The target is a DUF3060 domain-containing protein from Alphaproteobacteria.

Target sequence: MAAIGLVAAVPALAFAQSGSAGTRSGATIDGVGQTLTVDCEGRAAVVSGTENEISFVGDCPSLTVTGTDNRIRIALRAGAPVNVSGVDNVVTWSTAGKARPRVSIQGVGNRVAPAR

Starting minibinder sequence: DEEYPSKFPSRNSPTFLKFQELKKELKELRKKLQKEGSPELRYKYQQLLKEFQKAFEEVMASQ

Predicted complex (target, then binder):
């Protein structure tokens, strides 16, 4: 319940998480208004915050999105779980071949659709 | 092929409209923070974030 760090400093939070968690290649994005391309490198993709625009590459094993107005393009492994919770988040996914992710959506105005 | 979560919520409800107003204010204040970054603006931003998160939770609870 002391997870107010998400709220405290949007740009500094994203940088602080990268530095304070000791990770340098994580696929976890927490912030506001970030525009990034991230290689999952076999890690779960996680986005939290507001108005982030993220492209995930590297055939990510899963995706979790929480927040508002995040726009995400992601390359997923076959059968990857995708969980979206929030308002007006947009996820555009792709997989090799015809496999579909397992999608769970909660909230208002979220959209999850395959890429062209 | 888009997927709907469970139901179409009302975007005209007072709860959702308040959420949208706070979202707009937060976006504008964030732009100022990137340009200047003063301690006063950071305090204002933190307070606005608290109100925004409360409004977000009310929208999610109304679903």

All structures and outcomes here are computed, and none is measured by experiment.

Binder Asp1, in the N-terminal loop, grazes target Pro114, while binder Met60, in helix 2, rests on target Gly86 and Gly107. Is the p.Asp1Trp, p.Met60Ile design expected to bind worse than the starting baseline?

Prediction: Yes, worse. No reliable pose emerges, so contacts cannot explain the loss, and neither mutation can be blamed alone.

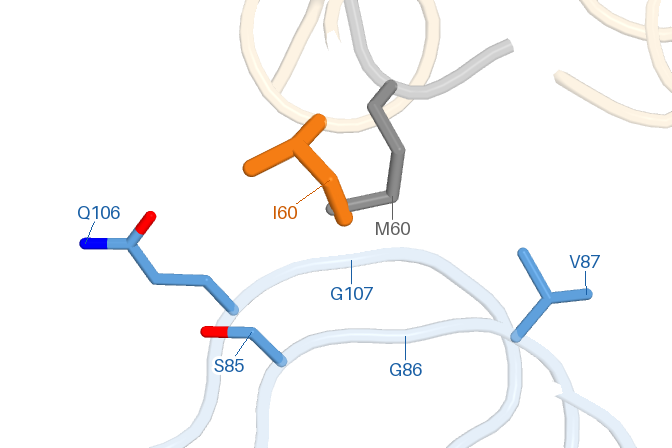
The p.Met60Ile site, with the old side chain in gray, the new one in orange, and target residues including Gly86 and Gly107 in blue. Each close-up shows one of several predicted models, with close polar atoms joined by dashes; the text goes by what most predictions agree on, which may be fewer bonds.

Binder loop residue Glu2 brushes target Val112 and Ala113. Binder Arg30, in helix 1, touches target Val32 and forms a salt bridge with Glu51. Are p.Glu2Trp and p.Arg30Met together predicted to hurt or help binding?

Prediction: Neither, so the baseline stays. In a shifted pose, the tryptophan lies against target Val90, Arg111, Val112 and Ala113, and the methionine against Gly19 and Val32. Added packing may offset the lost salt bridge.

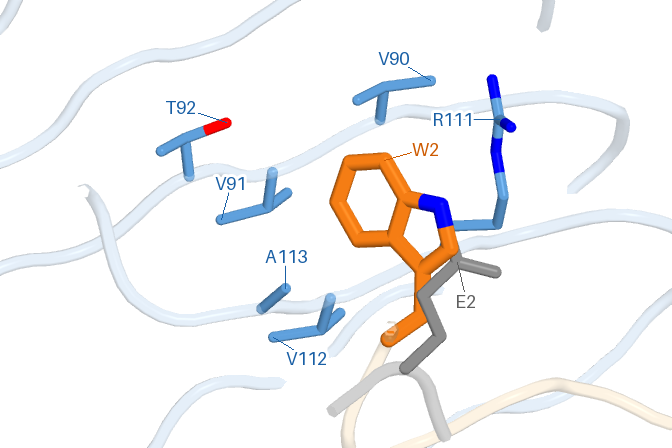
The p.Glu2Trp site with target Val90, Arg111, Val112 and Ala113.

Binder Lys23, in helix 1, pairs with target Asp69 and Asp88, while binder Asp1 only skims target Pro114. If p.Asp1Ser and p.Lys23Arg are made, does modelled binding suffer?

Prediction: No, it improves greatly, and this design becomes the baseline. The serine has no stable partner. The arginine keeps both salt bridges and adds packing against target Thr68, and binder Phe56 gains target Thr66. Arginine's broad guanidinium group plausibly suits the two carboxylates, although the mutations are not tested separately.

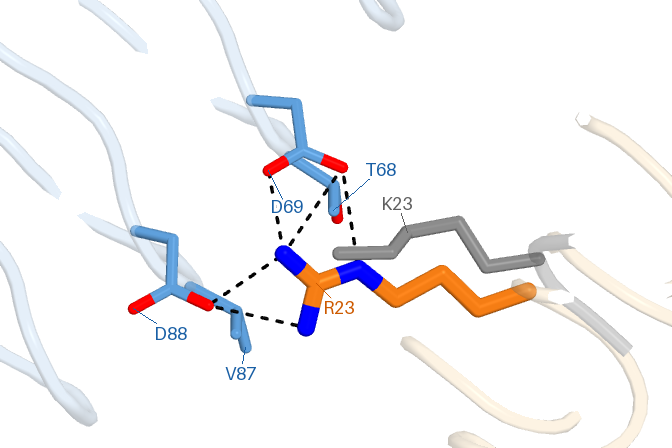
The p.Lys23Arg site with target Thr68, Asp69 and Asp88.

Binder Phe19, in helix 1, covers target Thr68 and Val87. With p.Phe19Met, is the binder expected to hold on more firmly?

Prediction: No, far less firmly. Methionine keeps only Val87. Binder Tyr45 gains target Val32, but binder Lys27 loses its salt bridge to target Glu51, and binder Phe52 loses target Thr50. A rigid ring may brace this region better than a flexible chain.

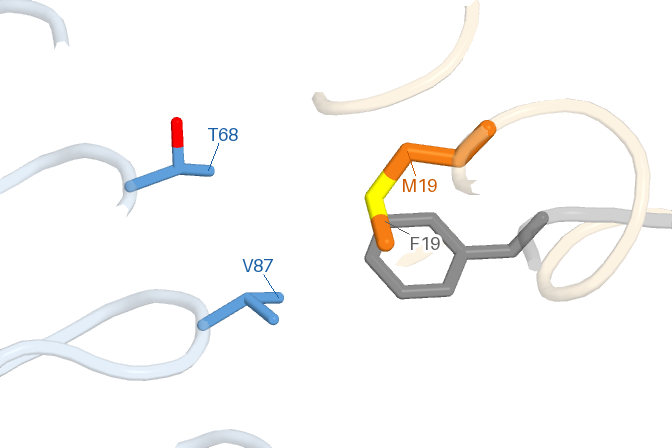
The p.Phe19Met site with target Thr68 and Val87.

Binder Phe52, in helix 2, sits against target Thr50 and Thr68. Is the p.Phe52Tyr design predicted to bind worse?

Prediction: Yes, much worse. Tyrosine touches and hydrogen-bonds to Thr50 but leaves Thr68. Binder Lys27 also loses its bridge to target Glu51, and binder Phe56 loses target Thr66. Making room for the hydroxyl may disturb more than the new bond repays.

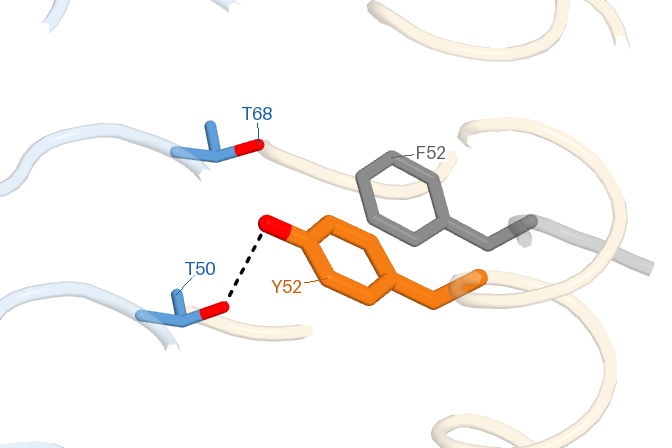
The p.Phe52Tyr site with target Thr50 and Thr68.

Binder Arg23 leans on target Thr68 and bridges Asp69 and Asp88. Does p.Arg23Gln hurt or help computed binding?

Prediction: It hurts badly, leaving no dependable pose. Glutamine is shorter and neutral, whereas both lysine and arginine form salt bridges here, so the acidic pair probably needs a positive charge within reach.

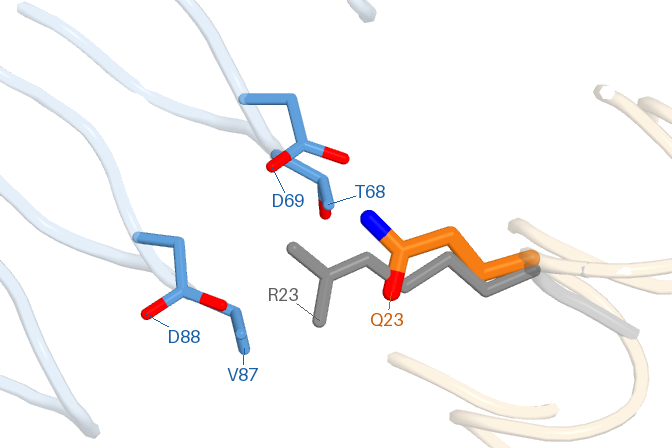
The p.Arg23Gln design laid onto the earlier pose, with target Thr68, Asp69 and Asp88.

Binder Tyr45, in helix 2, makes only glancing contact with target Val32. If p.Tyr45Phe is made, does predicted binding suffer?

Prediction: No, it improves, and the mutation joins the baseline. The pose shifts and phenylalanine settles against target Phe15 and Val32, while binder Pro9 leaves target Val108. Without its hydroxyl, the ring likely fits this nonpolar patch better.

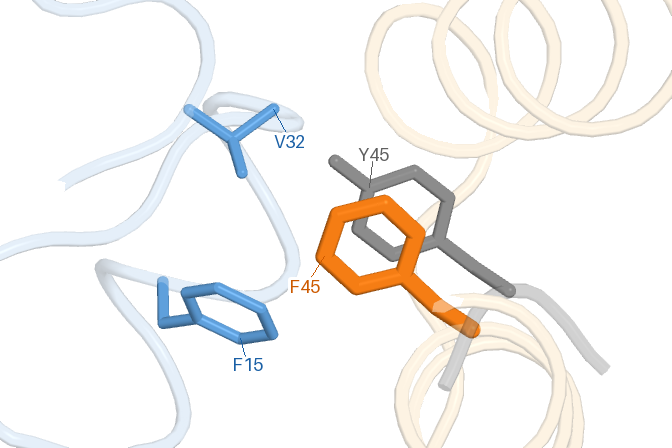
The p.Tyr45Phe site with target Phe15 and Val32.

In this baseline, binder Phe52 still touches target Thr50 and Thr68. With p.Phe52His, is a firmer hold expected?

Prediction: No, about as firm as before, so the baseline stands. Histidine keeps only Thr50, and binder Phe8 gains target Val108. Since histidine and tyrosine both lose Thr68, tyrosine's greater length may better explain its penalty.

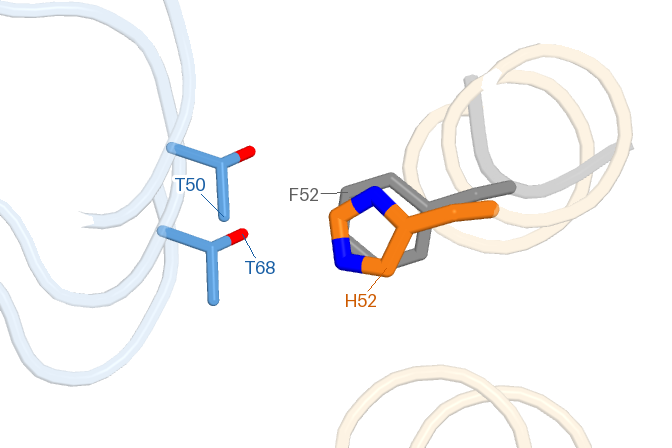
The p.Phe52His site with target Thr50 and Thr68.

Binder Leu26, in helix 1, just reaches target Thr50, and binder Met60 now lies on target Ser85 and Gly86. Is the p.Leu26Val, p.Met60Phe design expected to bind worse?

Prediction: Yes, far worse, with no trustworthy pose. Beta-branched valine may weaken the helix, or a rigid ring may fit poorly against the target backbone. The pair leaves the cause unresolved.

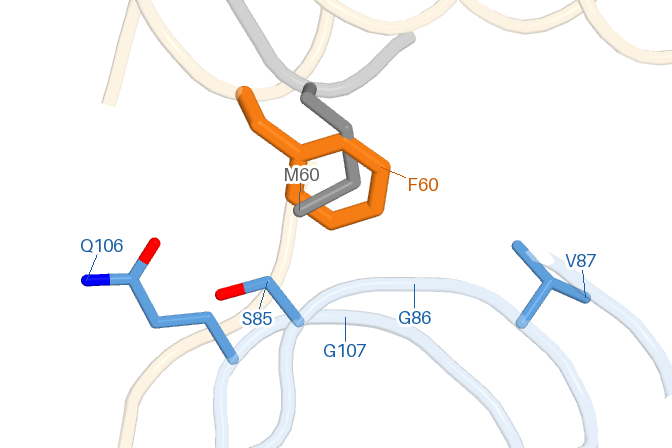
The p.Met60Phe site with target Ser85, Gly86 and Gly107.

Binder Phe45 nestles against target Phe15 and Val32. Is p.Phe45Ile predicted to hurt or help binding?

Prediction: It hurts greatly, and the binder cannot be placed with confidence. Being nonpolar is apparently not enough here, as isoleucine lacks the ring's reach and flat face.

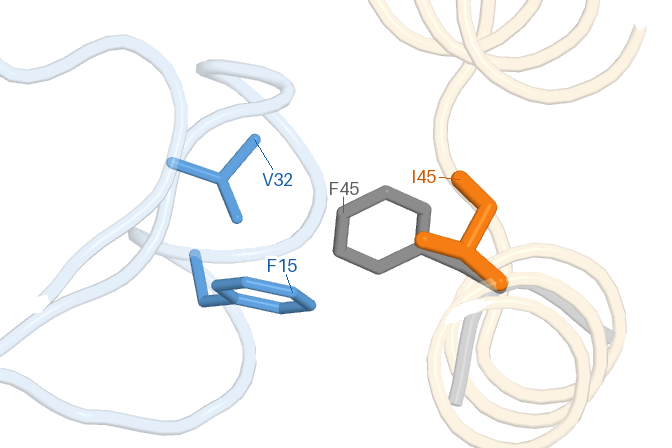
The p.Phe45Ile design laid onto the earlier pose, with target Phe15 and Val32.

Binder loop residues Glu2 and Lys7 have no lasting target contact in the baseline. If p.Glu2Gln and p.Lys7Arg are made, does modelled binding suffer?

Prediction: No, it holds steady, and neither mutation is kept. The new side chains also find no regular partner, which probably explains the indifference.

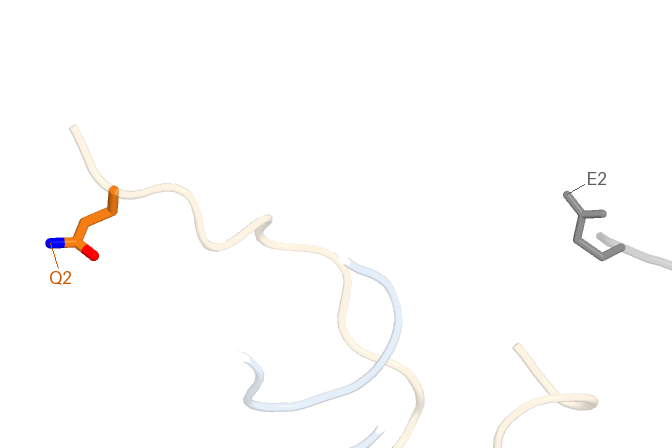
The p.Glu2Gln site, with the old binder laid onto the new pose and no target residue near enough to draw.

Binder loop residue Arg11 touches target Val108, and binder Phe52 spans target Thr50 and Thr68. With p.Arg11Trp and p.Phe52Lys, is the binder expected to hold on more firmly?

Prediction: No, far less firmly, and the pose is uncertain. Burying lysine's charge against the threonines could be costly, or tryptophan could crowd the loop, but neither effect is isolated.

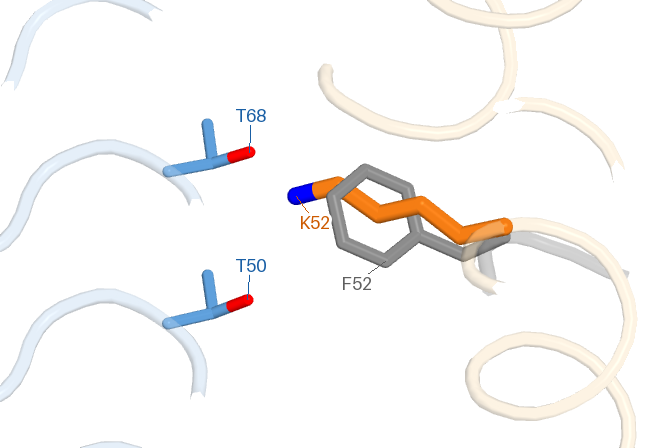
The p.Phe52Lys site laid onto the earlier pose, with target Thr50 and Thr68.

On binder helix 2, Lys54 has no consistent target partner, while Phe52 meets target Thr50 and Thr68. Is the p.Phe52His, p.Lys54Glu design predicted to bind worse?

Prediction: No, about equally, and the baseline is unchanged. The pose shifts, histidine retains Thr50, and binder Phe56 picks up target Val87. The glutamate makes no stable contact, so the charge reversal likely matters little.

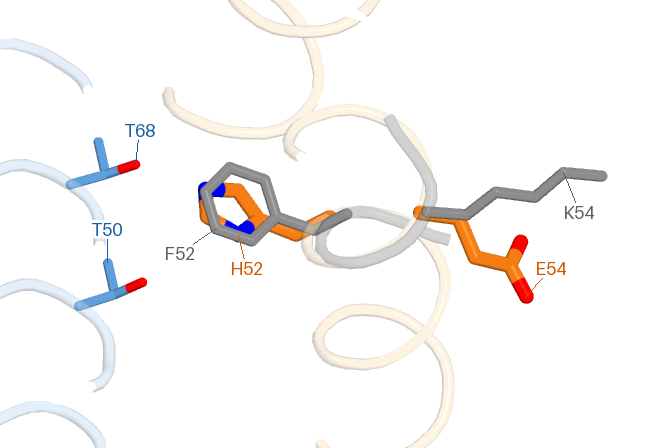
The p.Phe52His and p.Lys54Glu sites with target Thr50 and Thr68.

Binder Arg42, in helix 2, lies against target Phe15. Does p.Arg42Leu hurt or help computed binding?

Prediction: It hurts. Leucine touches target Ala16 instead. Arginine's long, cationic side chain may get more from an aromatic ring than leucine gets from a small methyl group.

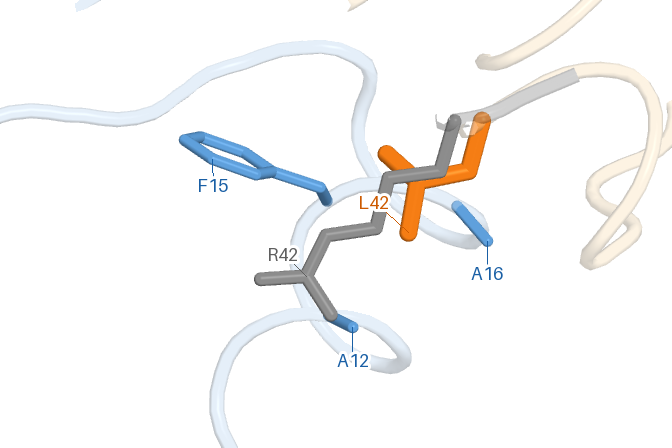
The p.Arg42Leu site with target Ala12, Phe15 and Ala16.

Binder Phe56, in helix 2, covers target Thr66, Gly67 and Gly86. If p.Phe56Asp is made, does predicted binding suffer?

Prediction: Yes, severely, and no reliable pose remains. Glycines leave backbone exposed for a ring to lie on. Aspartate probably gives up that packing while bringing a charge to an uncharged patch.

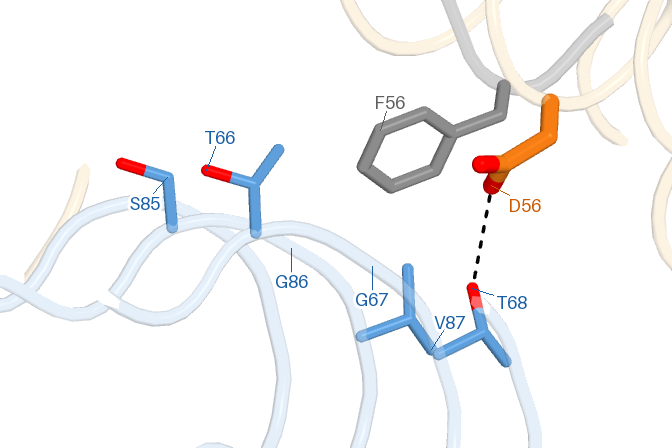
The p.Phe56Asp site with target Thr66, Gly67 and Gly86.

Binder Pro5 and Pro9, in the N-terminal loop, have no persistent target contact in the baseline. With p.Pro5Tyr and p.Pro9Gly, is a firmer hold expected?

Prediction: Yes, firmer, and both mutations enter the baseline. The pose shifts and tyrosine meets target Arg111, while the glycine has no steady partner. Binder Glu2, Glu3 and Tyr4 gain target Arg100, Ala113 and Val103, respectively. Removing two prolines may let the loop lie along the target, though neither mutation can take sole credit.

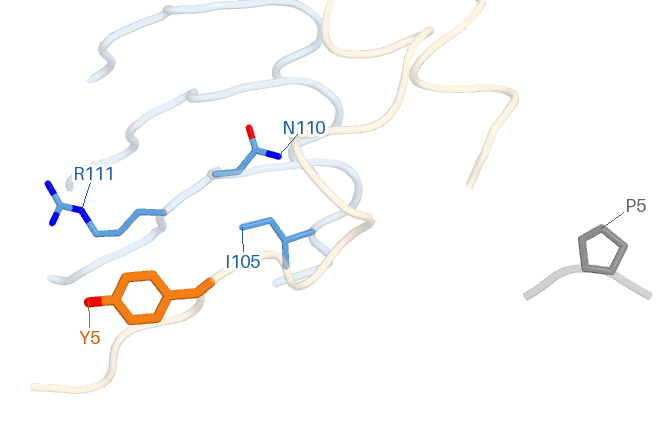
The p.Pro5Tyr site, with the old binder laid onto the new pose, beside target Ile105, Asn110 and Arg111.

Binder Leu29, in helix 1, lacks a regular target contact, and binder Phe52 rests on target Thr50 and Thr68. Is the p.Leu29Ala, p.Phe52His design expected to bind worse?

Prediction: No, about equally, and it is not carried forward. Alanine finds no partner, and histidine keeps Thr50. Binder Ser6 trades target Ile105 for Val108 and loses hydrogen bonds to the backbone of target Gly107 and Gly109. The contacts do not explain why these losses cost so little.

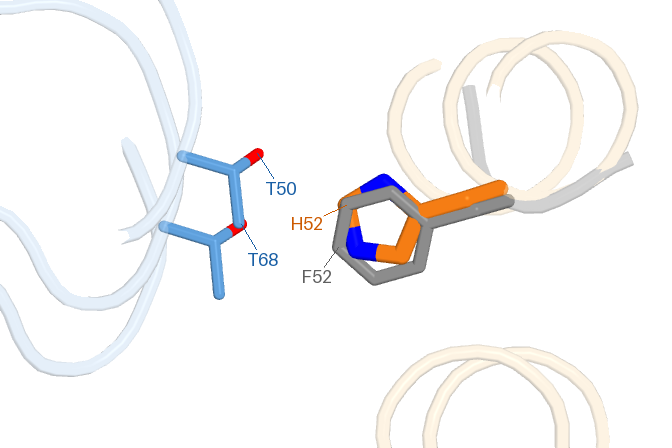
The p.Phe52His site beside target Thr50 and Thr68.

Binder Gln53, in helix 2, touches target Ile4. Is p.Gln53Glu predicted to hurt or help binding?

Prediction: Neither, so the baseline stays. Glutamate lets go of Ile4, and binder Phe45 loses target Phe15. Both contacts seem dispensable in this setting.

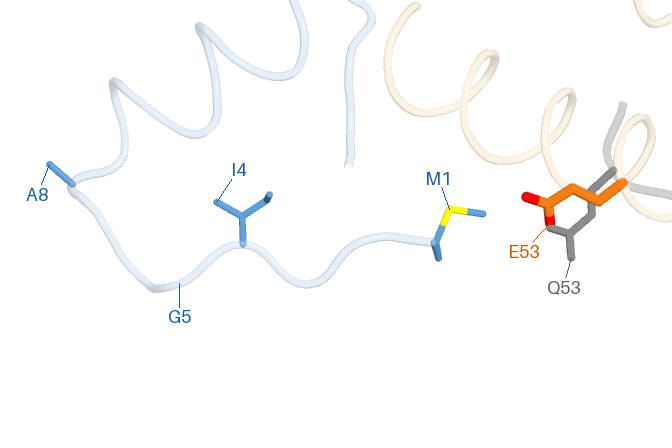
The p.Gln53Glu site with target Met1, Ile4, Gly5 and Ala8.

Binder Arg11 now pairs with target Asp88 and touches Val108. Binder Arg30 forms a salt bridge with target Glu51, lies against Gly19 and Val32, and hydrogen-bonds to Ser20 and the Gly19 backbone. If p.Arg11Glu and p.Arg30His are made, does modelled binding suffer?

Prediction: Yes, greatly. Glutamate makes no stable contact, and histidine keeps only Val32 and the backbone bond. Binder Lys27 gains packing against target Glu51, while binder Phe45 loses target Phe15. Losing two salt bridges and introducing a negative charge near an acidic surface is the likely cause, though each mutation's share is unknown.

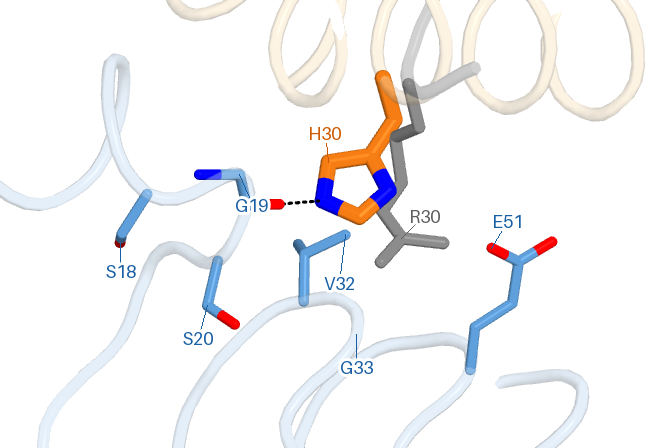
The p.Arg30His site with target Gly19, Ser20, Val32 and Glu51.

The best design overall carries p.Asp1Ser, p.Pro5Tyr, p.Pro9Gly, p.Lys23Arg and p.Tyr45Phe. It is predicted to bind far better than the start, with a confidently modelled interface.

Final sequence: SEEYYSKFGSRNSPTFLKFQELRKELKELRKKLQKEGSPELRYKFQQLLKEFQKAFEEVMASQ

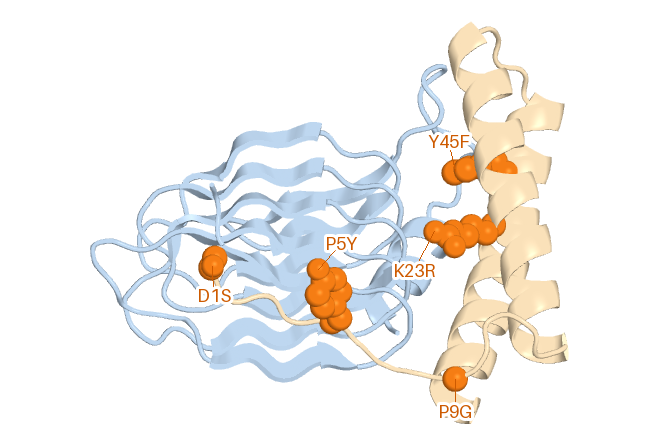
The final complex, with the target in pale blue, the binder in pale orange, and side chains that differ from the start as orange spheres.

Against this target, the predictions favor long, positive side chains facing the acidic residues. Binder Arg23, between target Asp69 and Asp88, is the clearest case, supported by binder Arg11, Lys27 and Arg30, which together reach those aspartates and target Glu51.

They also favor aromatic rings on the uncharged patches: binder Phe19 on target Thr68 and Val87, binder Phe45 on target Phe15 and Val32, and binder Phe56 on target Gly67, Gly86 and Val87. Binder position 52 accepts phenylalanine or histidine. An N-terminal binder loop with Tyr5 and Gly9 is preferred, and in it Tyr4 and Ser6 form backbone hydrogen bonds with target Val112 and Asn110, respectively.

Within the binder, the predictions argue against neutralizing position 23, removing the rings at 19, 45 or 56, using tyrosine at 45 or 52, and replacing Arg42 with leucine. Keeping Met60 also looks prudent, although its replacements appear only alongside other mutations.